# Side-chain changes in a nanobody directed at GrpE

The nanobody covered a surface of the betaproteobacterial protein GrpE where the end of a helix gives way to strands and loops. This surface mixes valines and aromatic side chains with acidic and basic residues.

Target sequence: MRAKAETENVRRRAREDVQKAHKFAIENFAENLLPVLDSLEAALAHSSNDLEKVREGIEITLRQLTGAFEKGRIVEVNPVGEKFDPHVHQAISIVPADQEPNTVVKVLQKGYVIAGRMLRPALVTVAAPT

Starting nanobody: QVQLVESGGALVQPGGSLRLSCAASGFISDTSVLRWYRQAPGKEREWVAGMYPAIGHTSYEDSVKGRFTISRDDARNTVYLQMNSLKPEDTAVYYCNVHRWGDYWGQGTQVTVSS

The predicted pose of the binder on its target:
């Protein structure tokens, strides 16, 4: 009797915990993104004819964004010079290159992993076979 | 920030084995990508092995596959490269790399395979 009641209580608390986790899953990530949004809005509010200042602002904003991704435990896949690996890469083309065949020559889009799952593979070009 | 120090490089005969270690002074997490590179004299640095702990995945350059094994010990904050059946062409300075939204490199350890 008590064992069944405790089991039902544990299951209920577990379901409530899951619902709370879902509700707030994005909150921490959103908070980490607020500085990125602020930086972009500030950059647009300031006109600059100095390309170097604009570049510096973009670099700062990019660091804030990648910092948010790191805090979100997102893994970056950027495999220049690695062997092509279909588990984490997607080849879009084969190109002539000095590297060994099937070496990643260029990363066109970086890949990303979260919570043990691919968000997207790295989109790459690979060295041609001889 | 991560500082990396490789060790274990030595002179060995062909067919021998070595285990390289890469001690990290900063935090290595399962969200880091772990890699080994090598640079032979007069050649460019080349990728040897990689590990994605977040998905439990390892990969190897073709010439070392089956002979080399990348691994980690989270308790010691250390990355390893077990090298078996060593050949003269494996002679190089070996570098540890940790990728975590940027690259961290060690200073390298010399491996020489010669009779």
């Amino acid at each position: 009797m008590r064992a069944k009641a405790e089991t039902e209580n544990v299951r209920r608390r577990a379901r409530e915990d899951v619902q709370k986790a879902h509700k707030f899953a994005i909150e921490n990530f959103a908070e980490n993104l607020l500085p990125v949004l602020d930086s972009l809005e500030a950059a647009l509010a300031h006109s600059s004819n100095d390309l170097e200042k604009v570049r510096e602002g973009i670099e700062i904003t990019l660091r804030q964004l990648t910092g948010a991704f790191e805090k979100g435990r997102i893994v970056e896949v950027n495999p220049v010079g690695e062997k092509f690996d279909p588990h984490v890469h997607q080849a879009i083309s084969i190109v002539p290159a000095d590297q060994e065949p099937n070496t990643v020559v260029k990363v066109l889009q970086k890949g990303y992993v979260i919570a043990g799952r691919m968000l997207r593979p790295a989109l790459v070009t690979v060295a041609a076979p001889t | 920030q991560v500082q990396l120090v490789e060790s274990g490089g030595a002179l060995v005969q062909p067919g021998g084995s070595l285990r390289l270690s890469c001690a990290a002074s900063g935090f290595i997490s399962d969200t880091s990508v772990l890699r080994w590179y090598r640079q032979a004299p007069g050649k460019e640095r080349e990728w040897v092995a990689g590990m994605y702990p977040a998905i439990g995945h390892t990969s190897y350059e073709d010439s070392v596959k089956g002979r080399f094994t990348i691994s980690r010990d989270d308790a010691r904050n250390t990355v390893y490269l077990q090298m078996n059946s060593l050949k003269p062409e494996d002679t190089a300075v070996y570098y540890c790399n940790v990728h975590r939204w940027g690259d961290y490199w060690g200073q390298g350890t010399q491996v020489t395979v010669s009779s």

All structures and binding outcomes described here were computed, and none was measured. Residues are numbered sequentially along each chain, not by an antibody convention. Each candidate was made from and compared with the reference, the best design up to that point, initially the starting nanobody.

## V33N, A54Y and H99N

Binder V33 in CDR1 grazed target V75 and E76, and A54 in CDR2 grazed target V75, V113 and G116. H99 in CDR3 lay against target E76 and hydrogen-bonded to it. With V33N, A54Y and H99N, predicted affinity increased, and this candidate became the reference.

N33 hydrogen-bonded to the backbone of target E76, Y54 settled against target V75, V77, V88 and V113, and N99 only brushed E76. Binder Y52 left target V77 and V88 to hydrogen-bond with E82, while binder P53 gained contact with V75. Covering the valines with a ring and satisfying a strand backbone group plausibly helped, although no change was tested alone.

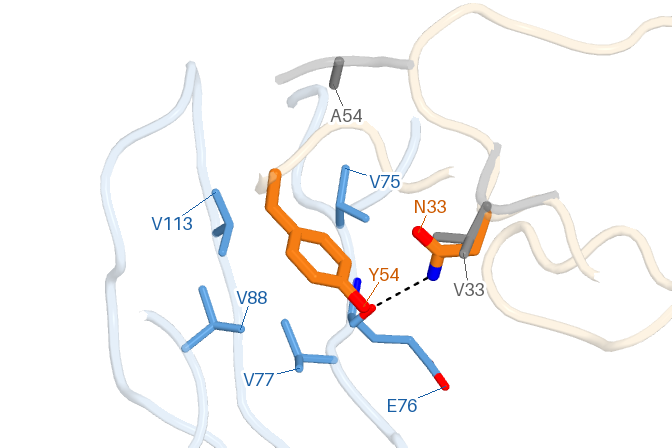
A54Y and V33N are shown with the old binder laid onto the new pose, old side chains in gray, new ones in orange, and target V75, E76, V77, V88 and V113 in blue. Here and below, any dashes link polar atoms that lie close in one sampled model; the text follows the consensus of the predictions, so the two can differ.

## Y54D, N99L and R100Q

In the reference, binder Y54 covered the target's valine patch, N99 brushed target E76, and R100 in CDR3 formed a salt bridge with target E70. The candidate carrying Y54D, N99L and R100Q was predicted to bind much more weakly.

D54 kept only V75 of the patch, L99 rested against target E76 and N78, and Q100 hydrogen-bonded to E70. Placing a carboxylate on a nonpolar surface while giving up a charge pair probably outweighed the leucine's contacts.

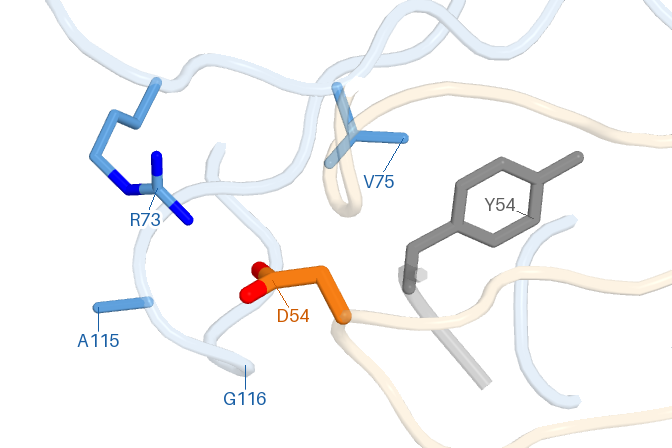
Y54D is shown with target R73, V75, A115 and G116, the old binder overlaid on the new pose.

## R100S

R100S alone shortened the binder arginine that lay along E70 of the target helix and paired with its charge. Predicted affinity fell.

The serine hardly reached E70. Since no other contact changed, the loss most likely reflected the arginine's length and positive charge.

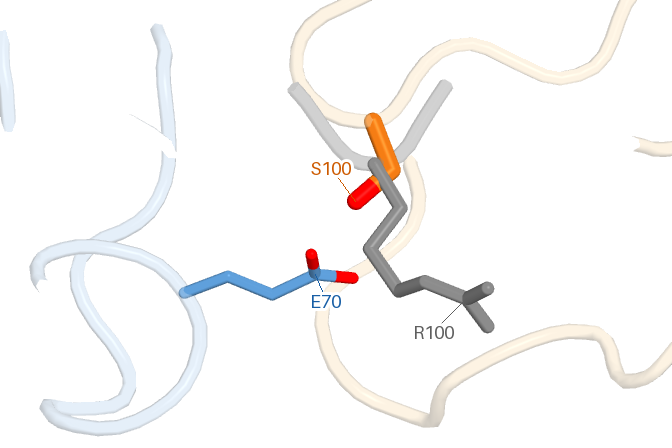
R100S is shown beside target E70.

## R35Y

Binder R35 in CDR1 formed a salt bridge with E82 in a target loop. Its replacement by tyrosine was predicted to be severely damaging.

The nanobody adopted a different pose, in which Y35 hydrogen-bonded to target Q90. A neutral ring cannot reproduce the charge pair, which may have helped set the binder's orientation.

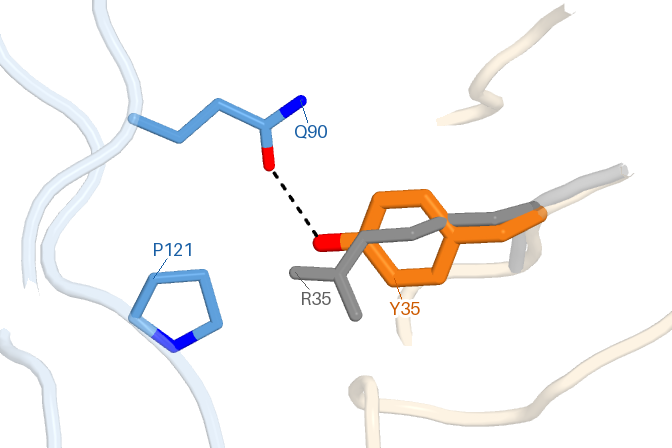
R35Y is shown with target Q90 and P121, the old binder overlaid on the new pose.

## P53A

P53A replaced a CDR2 proline that rested on target V75. The candidate was predicted to bind more weakly.

Alanine still rested on V75, so the contacts did not explain the result. Proline's restricted backbone may have helped hold the loop in shape.

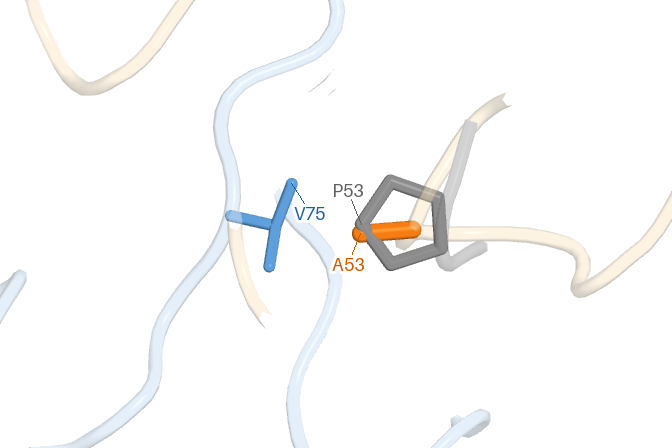
P53A is shown next to target V75.

## D30E, Y54D and I55M

Binder D30 in CDR1 paired with target R73, Y54 covered the valine patch, and I55 in CDR2 touched target V88. When D30E, Y54D and I55M were combined, predicted affinity decreased sharply.

E30 preserved the salt bridge, and M55 contacted target V88 and V113. D54 lay against target V75 and A115 and hydrogen-bonded to the G116 backbone, but lost the other valines. Both candidates containing Y54D fared poorly, which cast suspicion on the aspartate without isolating its effect.

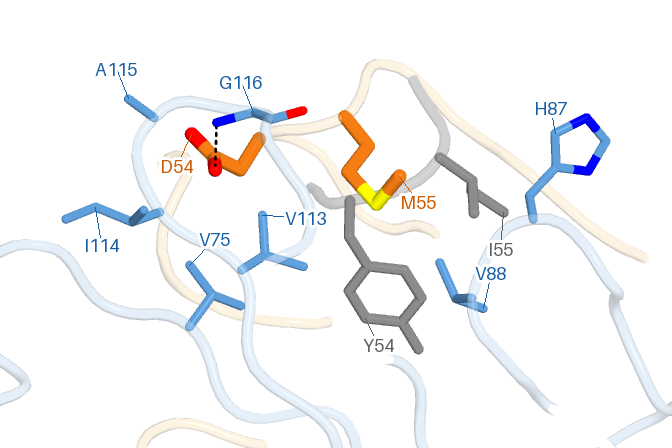
Y54D and I55M are shown near target V75, V88, V113, A115 and G116, the old binder overlaid on the new pose.

## T31I, Y52F and N99R

Binder T31 in CDR1 sat against target R73 and V75, Y52 in CDR2 hydrogen-bonded to target E82, and N99 lightly touched target E76. Together, T31I, Y52F and N99R were predicted to be highly damaging.

The pose shifted, leaving I31 without a stable contact and F52, which lacks the hydroxyl, against target V88. R99 formed a salt bridge with E82 and hydrogen-bonded to the target backbone at N78 and V80, but binder D30 and N33 lost their polar links. The arginine's new interactions may have come at the expense of the established arrangement.

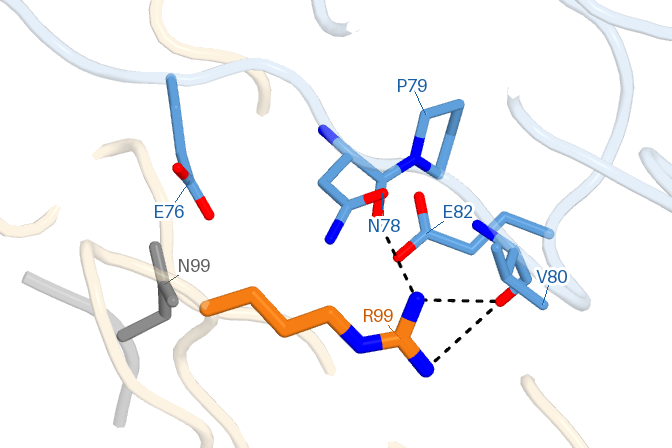
N99R is shown with target E76, N78, P79, V80 and E82.

## W101I

Binder W101 in CDR3 nestled among target T66, F69, E70, I74, E76 and Y112 and hydrogen-bonded to the I74 backbone. On changing it to isoleucine, predicted affinity fell steeply.

I101 reached only T66 and F69. Neighbouring CDR3 residues gained hydrogen bonds to target E76, while binder T31 and P53 lost their packing. The site apparently suited a broad ring with a hydrogen-bond donor, and isoleucine offers neither feature.

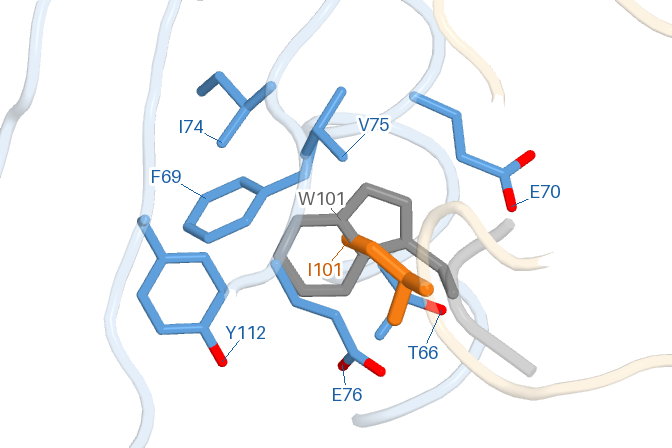
W101I is shown among target T66, F69, E70, I74, E76 and Y112.

## N33H

N33H exchanged the binder asparagine that hydrogen-bonded to the backbone of target E76. A large decrease in predicted affinity followed.

Histidine lacked that bond and merely grazed target E82, and binder Y54 lost contact with target V77 and V88. The bulkier ring probably could not fit against the strand as the small amide had, disturbing CDR2 as well.

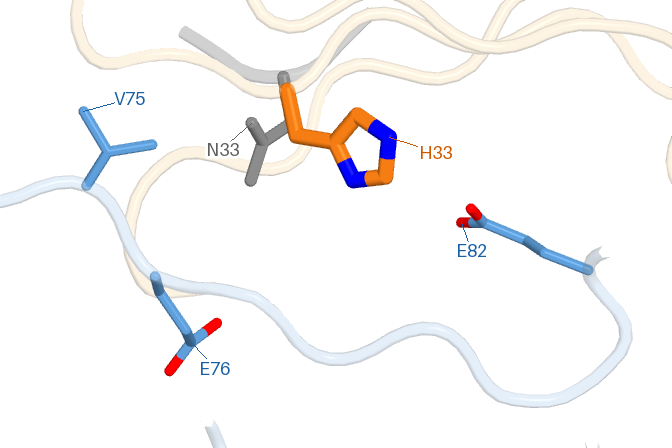
N33H is shown with target V75, E76 and E82.

## I55N

Binder I55, which leaned on target V88, was changed to asparagine. The change was predicted to be tolerated, with essentially no difference in affinity, and was not carried forward.

N55 made only a glancing contact with target D85. The isoleucine's contact with V88 therefore seemed to contribute little.

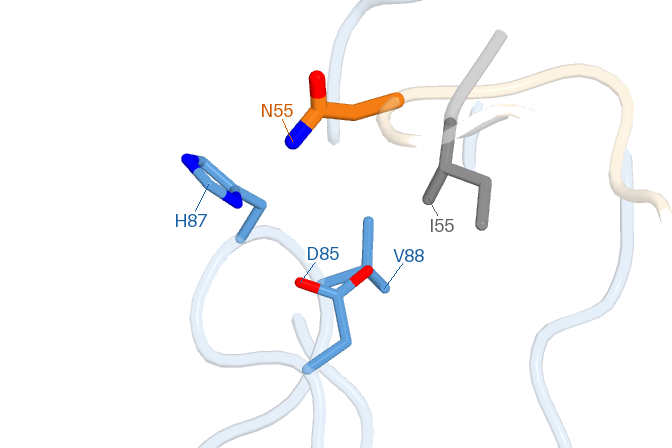
I55N is shown near target D85, H87 and V88.

## D30Q, Y54M and W101R

D30Q, Y54M and W101R altered the binder's charge partner for target R73, its ring on the valine patch, and its tryptophan beside target F69 and Y112. This candidate was predicted to bind far more weakly.

No reliable pose emerged, so new contacts could not be assigned. Losing the tryptophan had been costly in W101I and may have been so again, but the individual effects could not be separated.

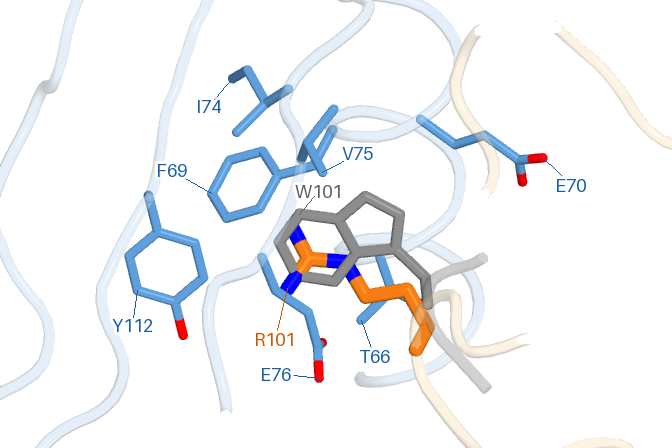
W101R is shown with target T66, F69, E70, I74 and Y112, the candidate overlaid on the reference pose.

## Y52N

Binder Y52 lay against target E82 and hydrogen-bonded to it. With asparagine in its place, predicted affinity decreased greatly.

N52 only skimmed target V75. Binder R35 and Y37 gained hydrogen bonds to the target backbone at N78 and V80, respectively, without making up the loss. Polarity alone was apparently insufficient, perhaps because reaching E82 required the tyrosine's length.

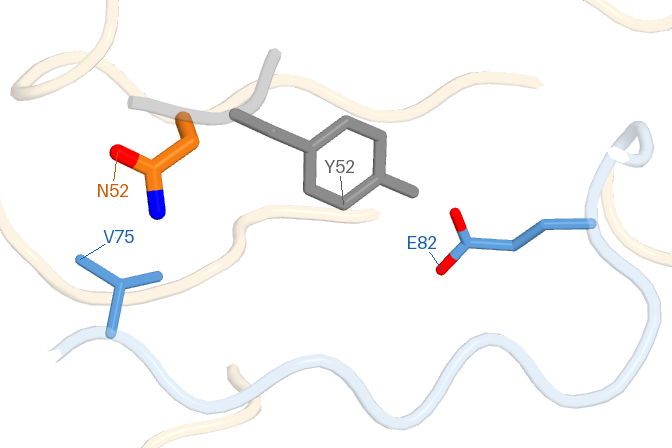
Y52N is shown with target V75 and E82.

## T31S, S59N and N99R

Binder T31 contacted target R73 and V75, whereas S59 in CDR2 and N99 had only marginal contact with target K83 and E76, respectively. Predicted affinity fell markedly with T31S, S59N and N99R.

The nanobody could not be placed with confidence, leaving no contacts to interpret. N99R had now appeared in two poor candidates, hinting that arginine was unsuitable there, although both also altered T31.

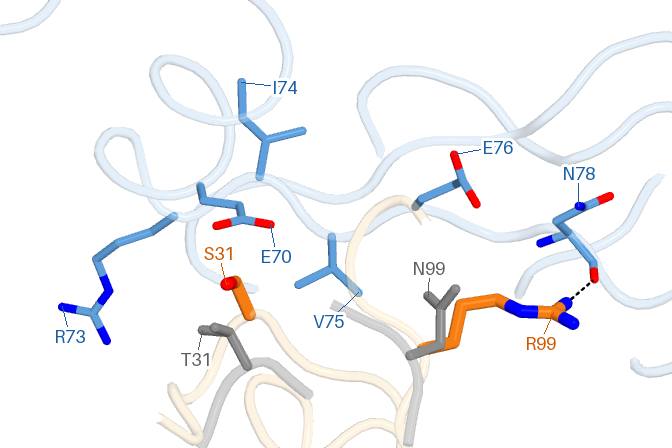
T31S and N99R are shown with target E70, R73, I74, V75, E76 and N78.

## I55P

I55P put proline in place of the CDR2 isoleucine that leaned on target V88. The candidate was predicted to bind more tightly and became the reference.

P55 had no persistent contact with the target, so direct contacts did not account for the gain. As with I55N, the V88 contact appeared dispensable. Proline may additionally have favored a loop shape that presented binder Y52 and Y54 well.

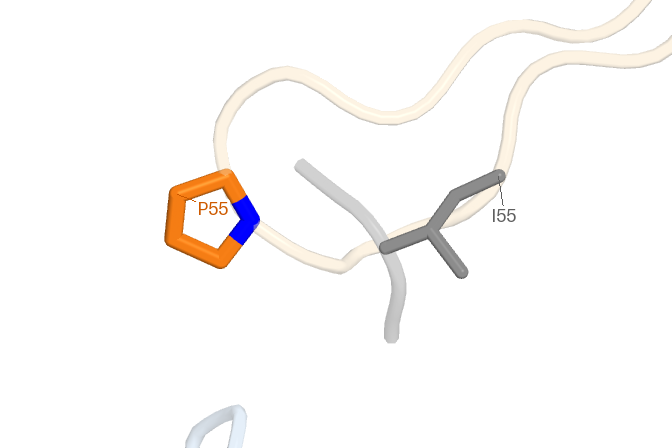
I55P is shown with the old binder overlaid on the new pose and no target residue near enough to draw.

## P53L

In the new reference, binder P53 still rested on target V75. Changing it to leucine was predicted to be strongly damaging.

Despite its greater size, leucine scarcely touched V75. Taken with P53A, this suggested that the position depended on proline's compact shape and backbone constraint more than on hydrophobicity.

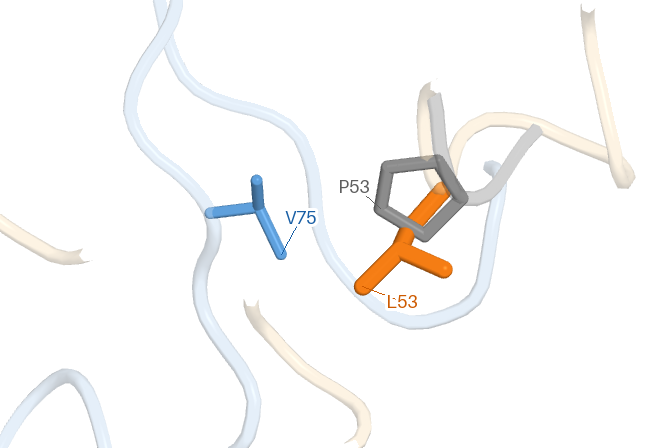
P53L is shown beside target V75.

## N33Y, R35V and W101L

Binder N33 hydrogen-bonded to the target E76 backbone, R35 paired with target E82, and W101 lay among target T66, F69, E70, I74 and Y112. With N33Y, R35V and W101L, the nanobody was predicted to bind much more weakly.

The modelled complex was too uncertain to describe. Single changes at each position had already been very costly, so the removal of several useful interactions was a likely cause.

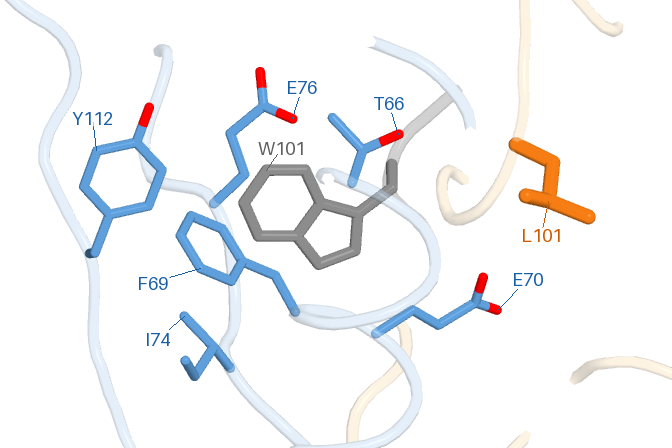
W101L is shown with target T66, F69, E70, I74 and Y112, the candidate overlaid on the reference pose.

## The design carrying V33N, A54Y, I55P and H99N

The best design overall was the I55P candidate, which retained V33N, A54Y and H99N. It was predicted to bind more tightly than the starting nanobody, and its interface was modelled with confidence.

Final sequence: QVQLVESGGALVQPGGSLRLSCAASGFISDTSNLRWYRQAPGKEREWVAGMYPYPGHTSYEDSVKGRFTISRDDARNTVYLQMNSLKPEDTAVYYCNVNRWGDYWGQGTQVTVSS

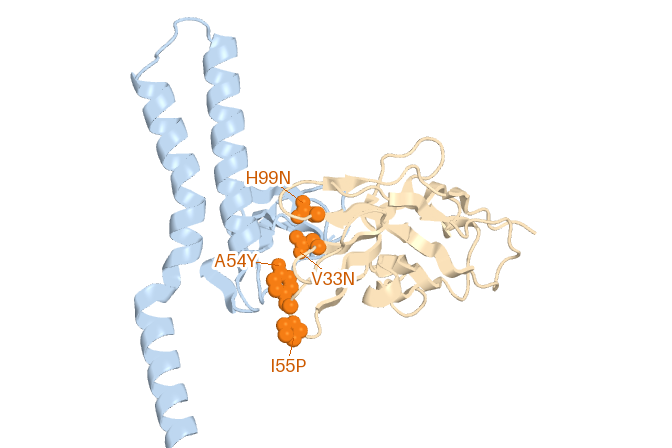
The whole final complex is shown with the target in pale blue, the binder in pale orange, and side chains that differ from the start as orange spheres.

The predictions favored a binder with aromatic rings on the target's nonpolar sites: tryptophan at 101 beside F69, I74 and Y112, and tyrosine at 54 over V77, V88 and V113, though position 54 was never changed alone. Around these, they favored arginines at binder positions 35 and 100 to meet target E82 and E70, a tyrosine at 52 to reach E82, and a small amide at 33 for the E76 backbone. Binder D30 and framework D62 paired with target R73 and K83, and framework W47 lay against E82 and K83, but their separate contributions were untested.

In CDR2, prolines were preferred at 53 and 55, probably for loop shape. The predictions argued against shrinking binder Y52, R100 or W101, neutralizing R35, or enlarging N33, and less certainly against aspartate at 54 or arginine at 99. New hydrogen bonds elsewhere repeatedly failed to offset the loss of the central contacts.